Sequence substitutions in a four-helix minibinder against an IraD/Gp25-like domain

The target was an IraD/Gp25-like domain-containing protein from an Ectothiorhodospiraceae bacterium, possibly one domain of a longer chain: MSNERLLKRIKQWNMRQVPAADHNVYIESVLADLSMLYNTQHGTALIDDAYGLPDFTNIFNNLTPPDIDMMQRAIMDTTNRFEPRLKSVTVNHEDRKNEFGLLRFTVSAQLMYLDGLSPLNYSVLLNGDGSVAIEVK
The binder was a minibinder of 92 residues, with this starting sequence: QGPILTFKEKKEIFSKIDFEELLELLKIARKFERLIMFYQIASFIANEFRKRGDIEGLKKLSKVAREEAKKSDDEKVKEKIEKAAKNVDKLI

In silico complex, binder last:
Amino acid sequence: MSNERLLKRIKQWNMRQVPAADHNVYIESVLADLSMLYNTQHGTALIDDAYGLPDFTNIFNNLTPPDIDMMQRAIMDTTNRFEPRLKSVTVNHEDRKNEFGLLRFTVSAQLMYLDGLSPLNYSVLLNGDGSVAIEVK
Amino acid sequence: QGPILTFKEKKEIFSKIDFEELLELLKIARKFERLIMFYQIASFIANEFRKRGDIEGLKKLSKVAREEAKKSDDEKVKEKIEKAAKNVDKLI
Repeated sequence: MSNERLLKRIKQWNMRQVPAADHNVYIESVLADLSMLYNTQHGTALIDDAYGLPDFTNIFNNLTPPDIDMMQRAIMDTTNRFEPRLKSVTVNHEDRKNEFGLLRFTVSAQLMYLDGLSPLNYSVLLNGDGSVAIEVK
Repeated sequence: QGPILTFKEKKEIFSKIDFEELLELLKIARKFERLIMFYQIASFIANEFRKRGDIEGLKKLSKVAREEAKKSDDEKVKEKIEKAAKNVDKLI
């Protein structure tokens, strides 16, 4: 991606910030930021090696319970480190029938909005191709 | 599809226009407590200046980050921005 295209995307990303004006728009900004965080591989952000998630594509070849625990902890740790608008973050693995080639984690947190806390629940889906998706219930 | 730009021309266009805009976006990210956006923008700027060997650019980035940290009301955000500035200094 050229530097010009990245700059345009950053500007468009920031223009969707509407502080305190609309609860749904605020949630969308939090989820958009989290999507960018989860789709960043450790080591690519020069100023913080812990930014993002570890490379998880290798674990899909032979998935083990320690691999699942590692990713659960990684999601929780990076969210706690880099998303201060979320409090009390907990992450759990969810094994759903007929979901092949992905790992699903549920995240439960308290969203800080207008000086109050409200529950926010979403799912983080790690795909075997290395992409990460966020689903909201 | 426009004309093909030389490497030097691409670098100069980015330096003059994009740096100032990215600094403004960095300040906006801090103002709205979007630490993720702050880190993405800061990392992009740091990478560009390191590739160019632009020490003064890195010093400017570190200075702006420290000034923005002082404006934060959230101690967690403040600490993370200060850490980012320290990590930029390590690239100098």

The structures and the outcomes described here were all computed, and experiments might have shown different effects on binding.

The site on the target was formed mainly by helical residues, among them L6, L7, I10, K11, W13, N14, D33, M36, R81 and F82, together with loop residues such as A45, L46, I47, D48, Y51, P84 and R85. It therefore combined greasy surface with charged groups of both signs. In the starting model, helix 1 of the binder lay along target L7, K11 and N14, with binder E21 forming a salt bridge to target K11. Binder R34, in the loop before helix 2, paired with target D33. Helix 2 supplied the central contacts: L35 and I36 met target F82, M37 met target W13, Y39 covered target I47 and Y51, and F44 reached target L6. Helix 4 added contacts at the edge, with K80 close to target R81 and N87 at target I47. Each step below was judged against the parent, meaning the best design up to that point.

The first step made two substitutions in helix 2, I to L at position 36 and A to M at position 42. Predicted affinity decreased sharply, and the parent was kept. In the parent, I36 packed against target D33, L34, L37, F82 and E83, while its backbone hydrogen-bonded to target Y51. A42 made only slight contact with target I47. With both changes present, the model no longer placed the binder reliably, so no new contacts can be read. Leucine is as greasy as isoleucine but differently branched, and methionine is much longer than alanine, so a problem of fit is a reasonable inference. The pair does not show which change was responsible.

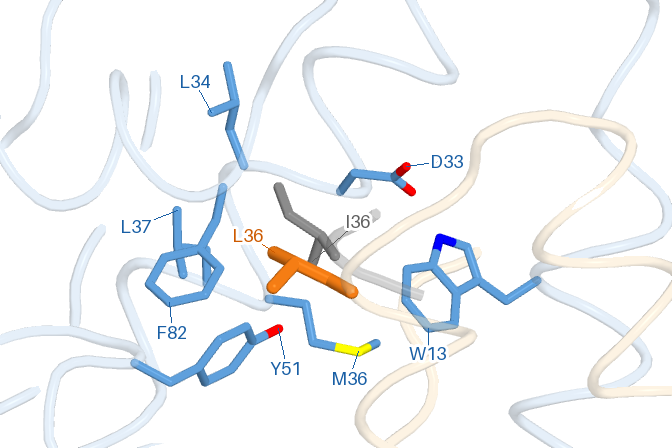
Close-up of I36L, with the old side chain in gray, the new one in orange and target residues including W13, D33, L37, Y51 and F82 in blue, the variant being laid onto the earlier design's pose. In every panel, a dashed line is a polar contact in that particular model; only those that persist from model to model count as bonds in the text.

The second step changed L to Q at position 25 and F to T at position 32, both in helix 1. Predicted affinity was essentially unchanged, and the parent stayed in place. L25 had packed on target K11 and N14; Q25 kept both neighbors, added target I10, and hydrogen-bonded to N14 through its side chain as well as its backbone. F32 had rested on target P19, a contact that T32 gave up. The new polar contacts at position 25 may have made up for the greasy contact lost at position 32.

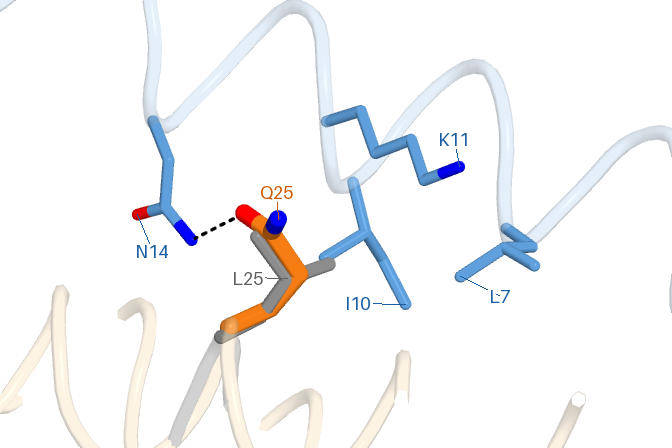
Close-up of L25Q, with target residues L7, I10, K11 and N14.

The third step combined E to I at position 33, in the loop before helix 2, with K to F at position 80 in helix 4. Predicted affinity decreased, and neither change was kept. E33 had only grazed target P84 and R85, whereas I33 packed on P84. K80 had sat against target R81 despite their shared positive charge; F80 turned to target F82 instead. Both sites thus gained greasy contact, but the binder shifted, and helix 1 lost packing by E21 on target K11, by L22 on L7 and by L25 on N14. Those losses may have outweighed the local gains.

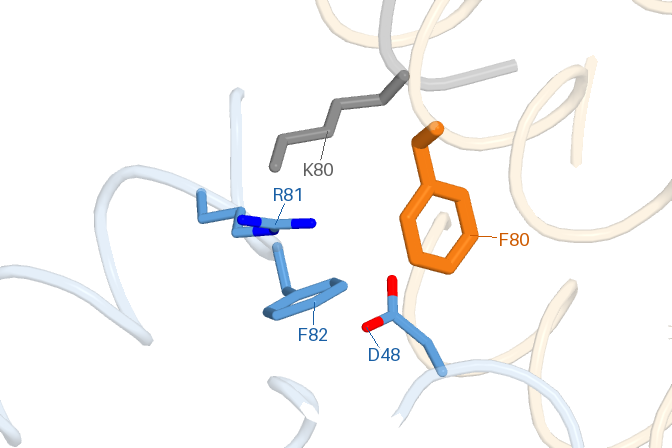
Close-up of K80F, with target residues D48, R81 and F82.

The fourth step replaced I with Q at position 28 in helix 1 and I with A at position 36 in helix 2. Predicted affinity increased, and both substitutions were carried forward in a new parent. Position 28 made only marginal contact in either form, near target N14 before and near target Q17 after. At position 36, alanine gave up the broad packing of isoleucine on target D33, L34, L37, F82 and E83. It kept the backbone hydrogen bond to target Y51, packed on that residue, and gained a backbone-to-backbone hydrogen bond with target F82. A smaller side chain may have let the two backbones pair more closely, although the two changes were not separated.

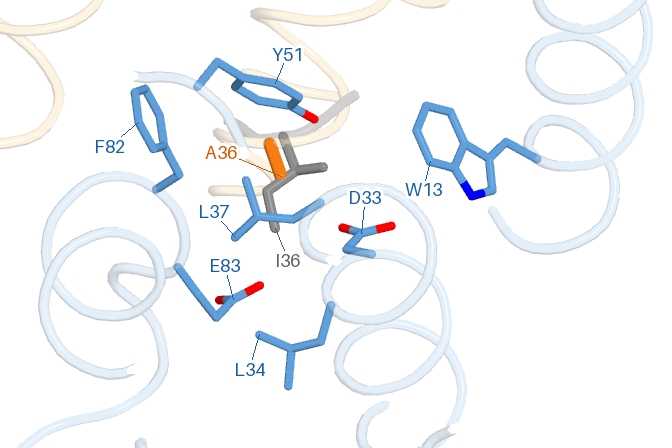
Close-up of I36A, with target residues including D33, L34, L37, Y51 and F82.

In the fifth step, Y became F at position 39 in helix 2 and N became F at position 87 in helix 4. Predicted affinity held level with that of the parent, which was retained. F39 packed on the same target residues as Y39 had: I47, D48, Y51 and F82. N87 had used its side chain to hydrogen-bond to the backbone of target I47; F87 lost that bond but packed on both L46 and I47. The tyrosine hydroxyl had no hydrogen bond to the target in the model, which may be why its removal cost little.

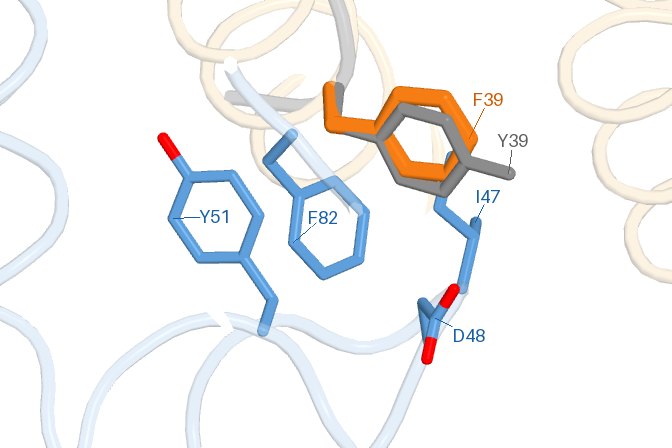
Close-up of Y39F, with target residues I47, D48, Y51 and F82.

The sixth step paired E to Q at position 33 with N to W at position 87. Predicted affinity decreased, and the parent was unchanged. Q33 stayed against target R85, as E33 had, but without a negative charge to offer it. W87 packed on target L46 and I47 and used its side chain to hydrogen-bond to the backbone of L46. Binder K80 also gained a salt bridge to target D48. Against this, Q40 lost its packing on target W13 and S43 its packing on target A45. The bulk of tryptophan may have disturbed these neighbors, but the loss of charge at position 33 could equally have contributed.

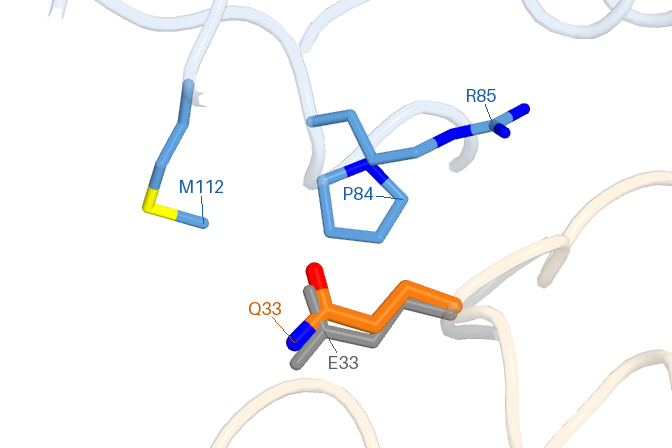
Close-up of E33Q, with target residues P84, R85 and M112.

The seventh step introduced L for I at position 13 in helix 1 and K for A at position 42 in helix 2. Predicted affinity decreased, and both changes were dropped. I13 had packed on target E4 and L7, while L13 kept no lasting contact with the target. K42 made only light contact with target L46 and I47, and nearby helix 2 residues lost packing: Y39 on I47, Q40 on W13 and S43 on A45. Position 42 may have little room for a long side chain, an inference that would also suit the earlier methionine, though a partner was present both times.

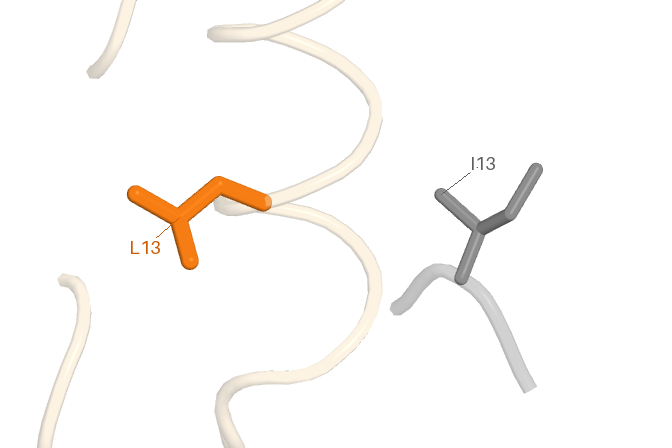
Close-up of I13L, the old binder laid onto the new pose, with no target residue close enough to be drawn.

The eighth step substituted G for E at position 33 and P for M at position 37. Predicted affinity fell by a large margin, and the parent remained. G33 had no side chain with which to hold E33's contact with target R85, and only brushed target P84. P37 still packed on target W13, as M37 had, yet the binder shifted, losing the salt bridge from D18 to target K11 and the packing of L22 on target L7. Proline cannot supply the backbone hydrogen bond that a helix normally uses, so distortion of helix 2 is a plausible cause, with the glycine as a possible contributor.

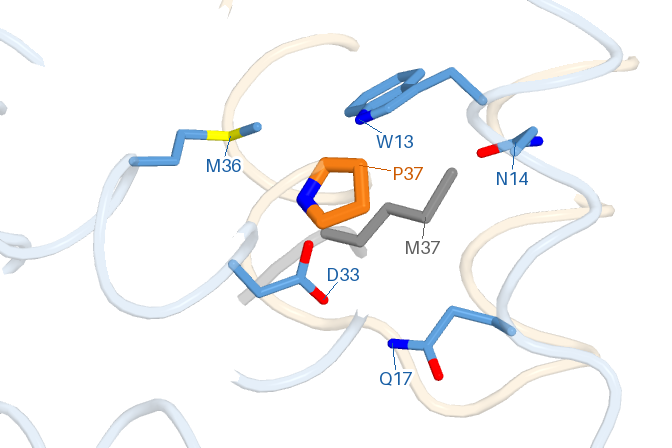
Close-up of M37P, with target residues including W13, N14, D33 and M36.

The ninth step placed larger aromatic side chains at two positions in helix 2, L to F at position 35 and Y to W at position 39. Predicted affinity decreased sharply, and neither was adopted. F35 kept the contact with target P84 but lost the one with F82. W39 still packed on target I47, D48, Y51 and F82, exactly the residues Y39 had covered. Elsewhere, D18 lost its salt bridge to target K11 and Q40 its packing on W13. The added bulk may have crowded the site, but the contacts do not fully account for so large a drop.

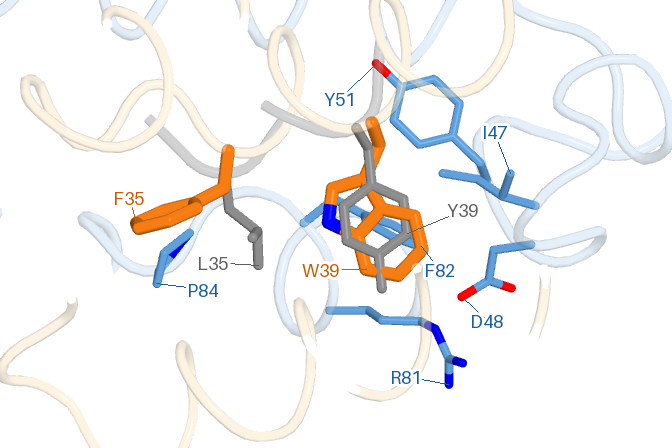
Close-up of Y39W and L35F, with target residues I47, D48, Y51, R81, F82 and P84.

The tenth step changed L to Y at position 22 in helix 1 and R to D at position 34 in the loop. Predicted affinity decreased sharply, and the parent was kept. L22 had packed on target L7 and I10. R34 had formed a salt bridge with target D33, and its side chain had hydrogen-bonded to the backbone of target R16, all while lying near the like-charged R85. The double variant could not be placed dependably at the site. An aspartate at position 34 would set a negative charge near target D33 in place of a positive one, a likely source of trouble, though Y22 may have added to it.

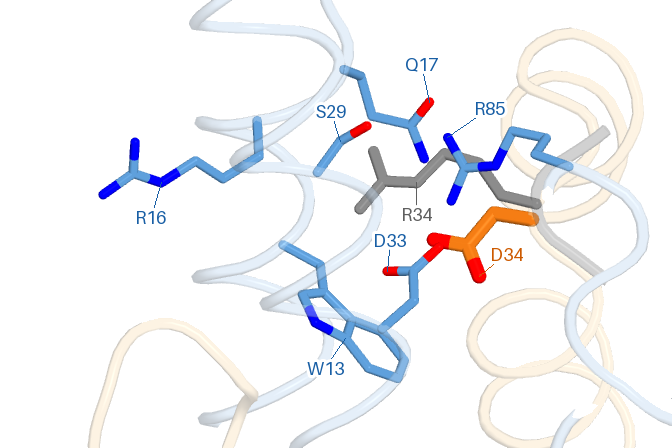
Close-up of R34D, laid onto the earlier design's pose, with target residues including R16, Q17, D33 and R85.

The eleventh step tested Y in place of R at position 34, together with F to I at position 44 in helix 2. Predicted affinity again dropped heavily, and the parent did not change. The parent's F44 had packed on target N3, L6, L7 and I10. No trustworthy placement emerged for the variant, so its own contacts are unknown. Tyrosine carries no positive charge with which to pair with target D33, which may explain at least part of the loss.

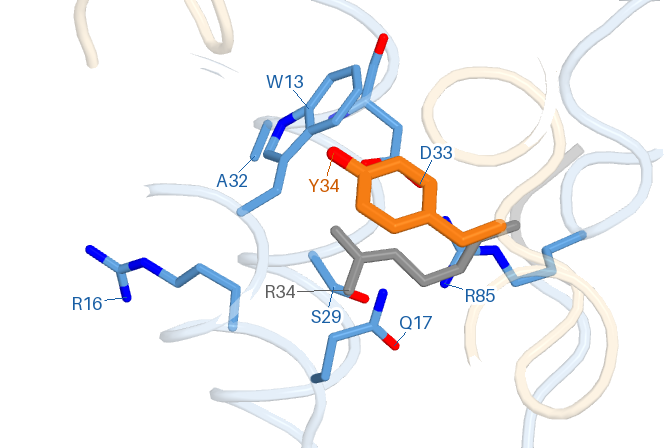
Close-up of R34Y, laid onto the earlier design's pose, with target residues including R16, S29, D33 and R85.

In the twelfth step, Q became R at position 40 and F became I at position 44. Predicted affinity was about the same, so the parent stood. Q40 had packed on target L6, W13, M36 and Y51 and hydrogen-bonded to Y51; R40 kept only the packing on M36 and Y51. I44 still packed on target L6 and I10 but no longer on N3 or L7. That isoleucine remained greasy against greasy neighbors may have softened the change. It also suggests, without proving, that position 34 was the larger problem in the preceding step.

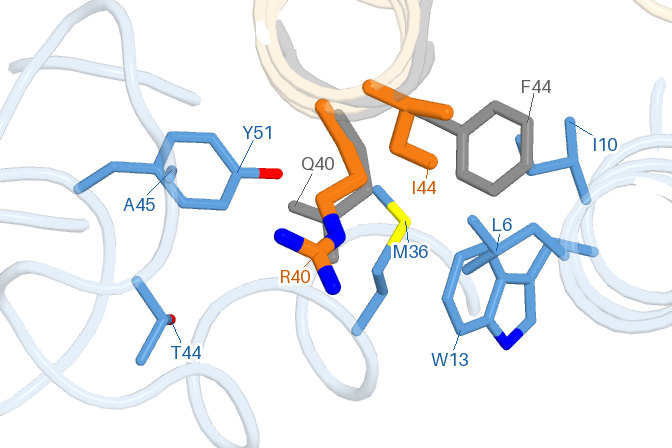
Close-up of Q40R and F44I, with target residues including L6, I10, W13, M36 and Y51.

The thirteenth step put R in place of L at position 22 and S in place of L at position 35. Predicted affinity decreased greatly, and both leucines were retained. In the parent, L22 packed on target L7 and I10, and L35 on target F82 and P84. The variant had no dependable placement. Both substitutions set polar side chains against greasy parts of the target, which probably weakened the fit, but their separate shares are unknown.

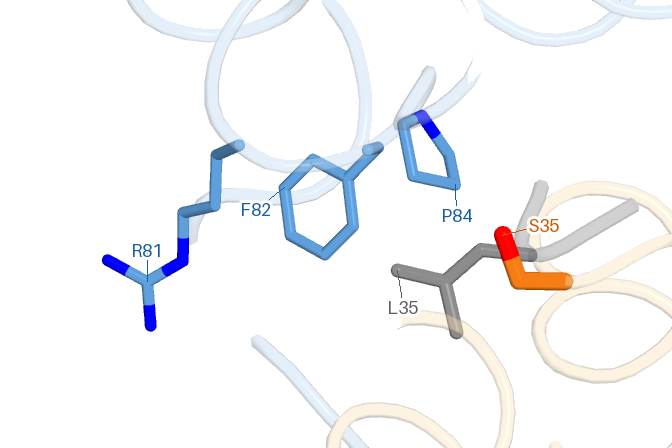
Close-up of L35S, with target residues R81, F82 and P84.

The fourteenth step shortened E to D at position 33 and reversed the charge at position 48 in helix 2, from E to K. Predicted affinity barely moved, and the parent was kept. D33 packed on target R85 just as E33 had. E48 had used its side chain to hydrogen-bond to target N3, while K48 found no stable partner. The binder shifted, and D18 lost its salt bridge to target K11 as F32 gained packing on target Q17 and V18. The negative charge preserved beside R85 may have helped hold the result level.

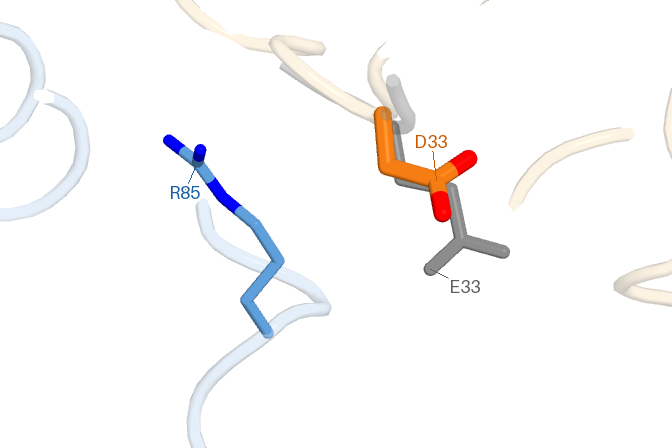
Close-up of E33D, with target residue R85.

The fifteenth step introduced E for R at position 34 and E for I at position 41. Predicted affinity decreased sharply, and neither was kept. R34 had served as the partner of target D33, and I41 had packed on target I10. The model gave no reliable arrangement for the variant. Glutamate would bring a negative charge toward target D33 at the first position and toward a greasy isoleucine at the second, and either could plausibly account for the loss.

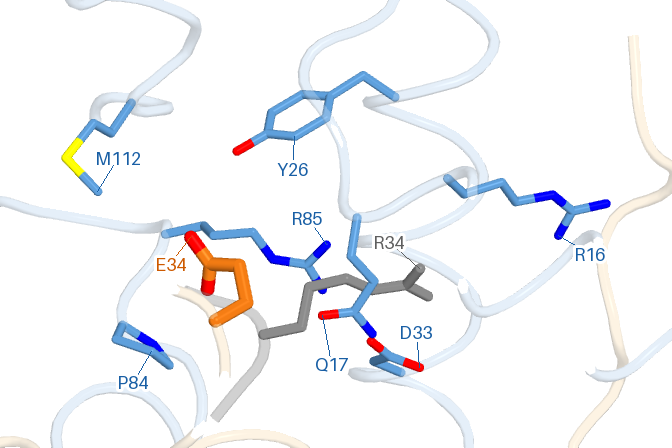
Close-up of R34E, with target residues including R16, Q17, D33 and R85.

The sixteenth step replaced Y with L at position 39 and S with D at position 43, both in helix 2. Predicted affinity increased, and the pair was carried forward, joining Q28 and A36 in a new parent. L39 kept the packing on target I47, Y51 and F82, giving up only D48. S43 had packed on target A45 and hydrogen-bonded through its side chain to the backbone of I47. D43 kept both contacts, added packing on I47, and also hydrogen-bonded to the backbone of L46. Nearby, K83 came to pack on target D48. The extra hydrogen bonding of aspartate may have helped, but the leucine was never tested apart from it.

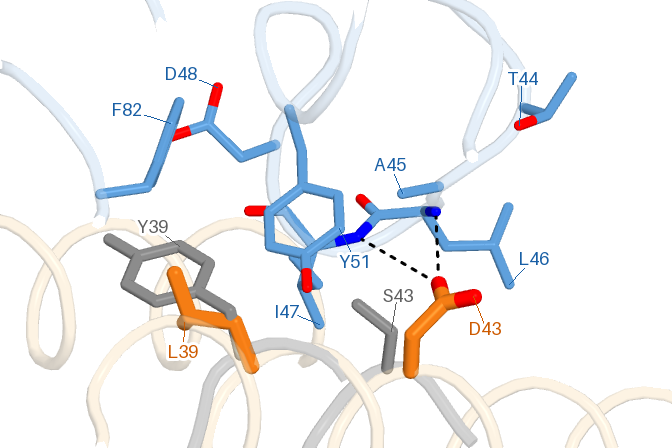
Close-up of Y39L and S43D, with target residues T44, A45, L46, I47, D48, Y51 and F82.

The seventeenth step changed Q to S at position 1 and K to N at position 80. Predicted affinity was nearly unaltered, and the parent remained. Position 1 had no lasting target contact in either form. K80 had packed on target R81 and F82, with its charge close to that of R81; N80 gave up the packing but hydrogen-bonded through its side chain to both the backbone and the side chain of R81. Relief of the like charges and the new hydrogen bonds may have offset the lost packing on F82.

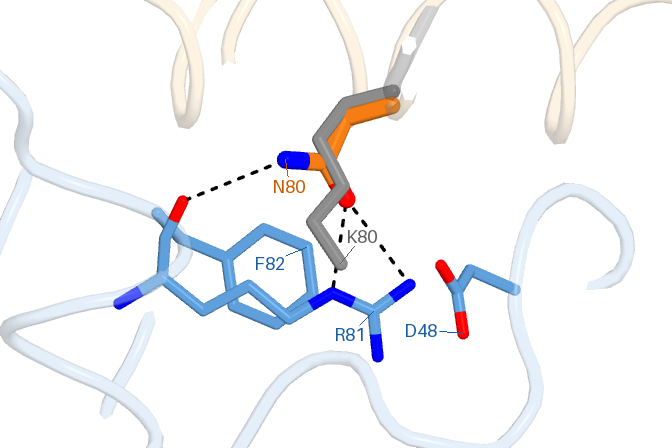
Close-up of K80N, with target residues D48, R81 and F82.

The eighteenth step exchanged E for R at position 33 and L for K at position 35. Predicted affinity decreased sharply, and the parent was not replaced. E33 had packed on target R85, and L35 on target F82 and P84. The variant could not be placed with any assurance. Both substitutions brought positive charge to a region that already held target R81 and R85, so repulsion is a likely contributor, though K35 also removed a greasy contact.

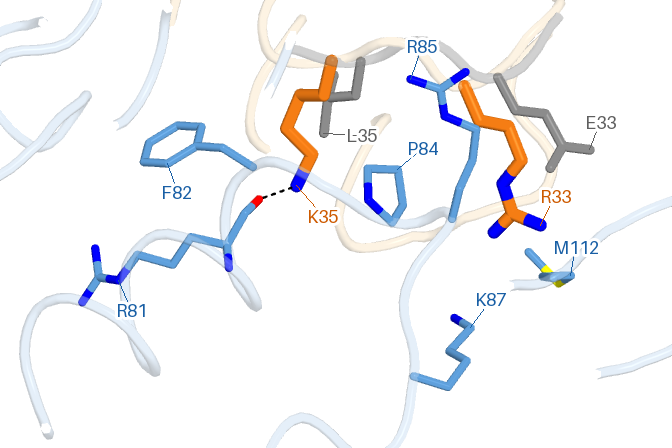
Close-up of L35K and E33R, with target residues including R81, F82, P84 and R85.

The nineteenth step joined L to I at position 25 with the same K to N change at position 80. Predicted affinity was again about the same, and the parent was kept. I25 packed on target K11 and N14, where L25 had packed on N14 alone. N80 again hydrogen-bonded to target R81 and lost its packing on F82. Isoleucine and leucine are similar in size and greasiness, which fits the small effect.

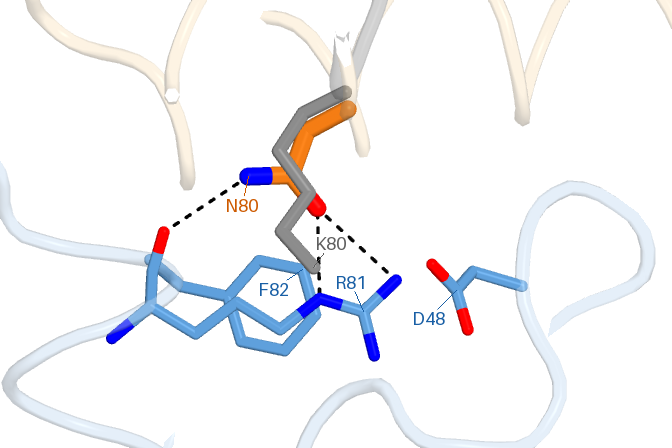
Close-up of K80N beside I25, with target residues D48, R81 and F82.

The best design overall was therefore the parent from the sixteenth step, which differed from the start by I28Q, I36A, Y39L and S43D, and its predicted affinity was far higher than that of the starting design: QGPILTFKEKKEIFSKIDFEELLELLKQARKFERLAMFLQIADFIANEFRKRGDIEGLKKLSKVAREEAKKSDDEKVKEKIEKAAKNVDKLI

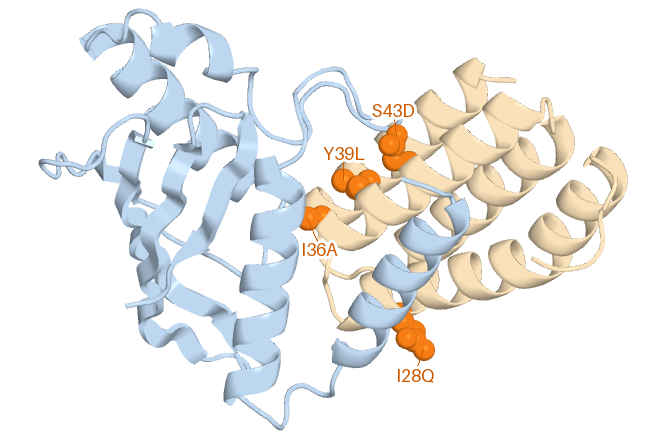
The whole final complex, with the target in pale blue, the binder in pale orange and the side chains that differ from the start shown as orange spheres.

Taken together, the predictions favor a binder whose second helix carries the center of the interface. Position 35 appears to need leucine against target F82 and P84: phenylalanine, serine and lysine all accompanied large losses, though never alone. Position 36 favors a small alanine, which leaves the backbone free to pair with target Y51 and F82. At position 39, leucine did best alongside D43, phenylalanine was tolerated, and tryptophan appeared in a much weaker variant. Aspartate at position 43 suits the exposed backbone of target L46 and I47. Position 37 should keep a side chain such as methionine against target W13, and proline is best avoided there. Position 44 seems to need a greasy side chain, though not necessarily an aromatic one.

Around this center, arginine at position 34 is the most consistent polar requirement. Aspartate, tyrosine and glutamate each coincided with a steep predicted loss, in keeping with the need for a positive partner to target D33, although each came with a second change. Position 33, facing target R85, is best left acidic: aspartate was tolerated, while every variant with a neutral or positive residue there fared worse. Helix 1 should keep a greasy residue at position 22 against target L7, whereas position 25 accepted leucine, isoleucine or glutamine. In helix 4, lysine and asparagine served about equally well at position 80, and position 87 is better without tryptophan. In general, the predictions favor matching the target's greasy patches with side chains of modest size, and its charged residues with opposite charges. They count against bulky additions in helix 2 and against new positive charge near target R81 and R85.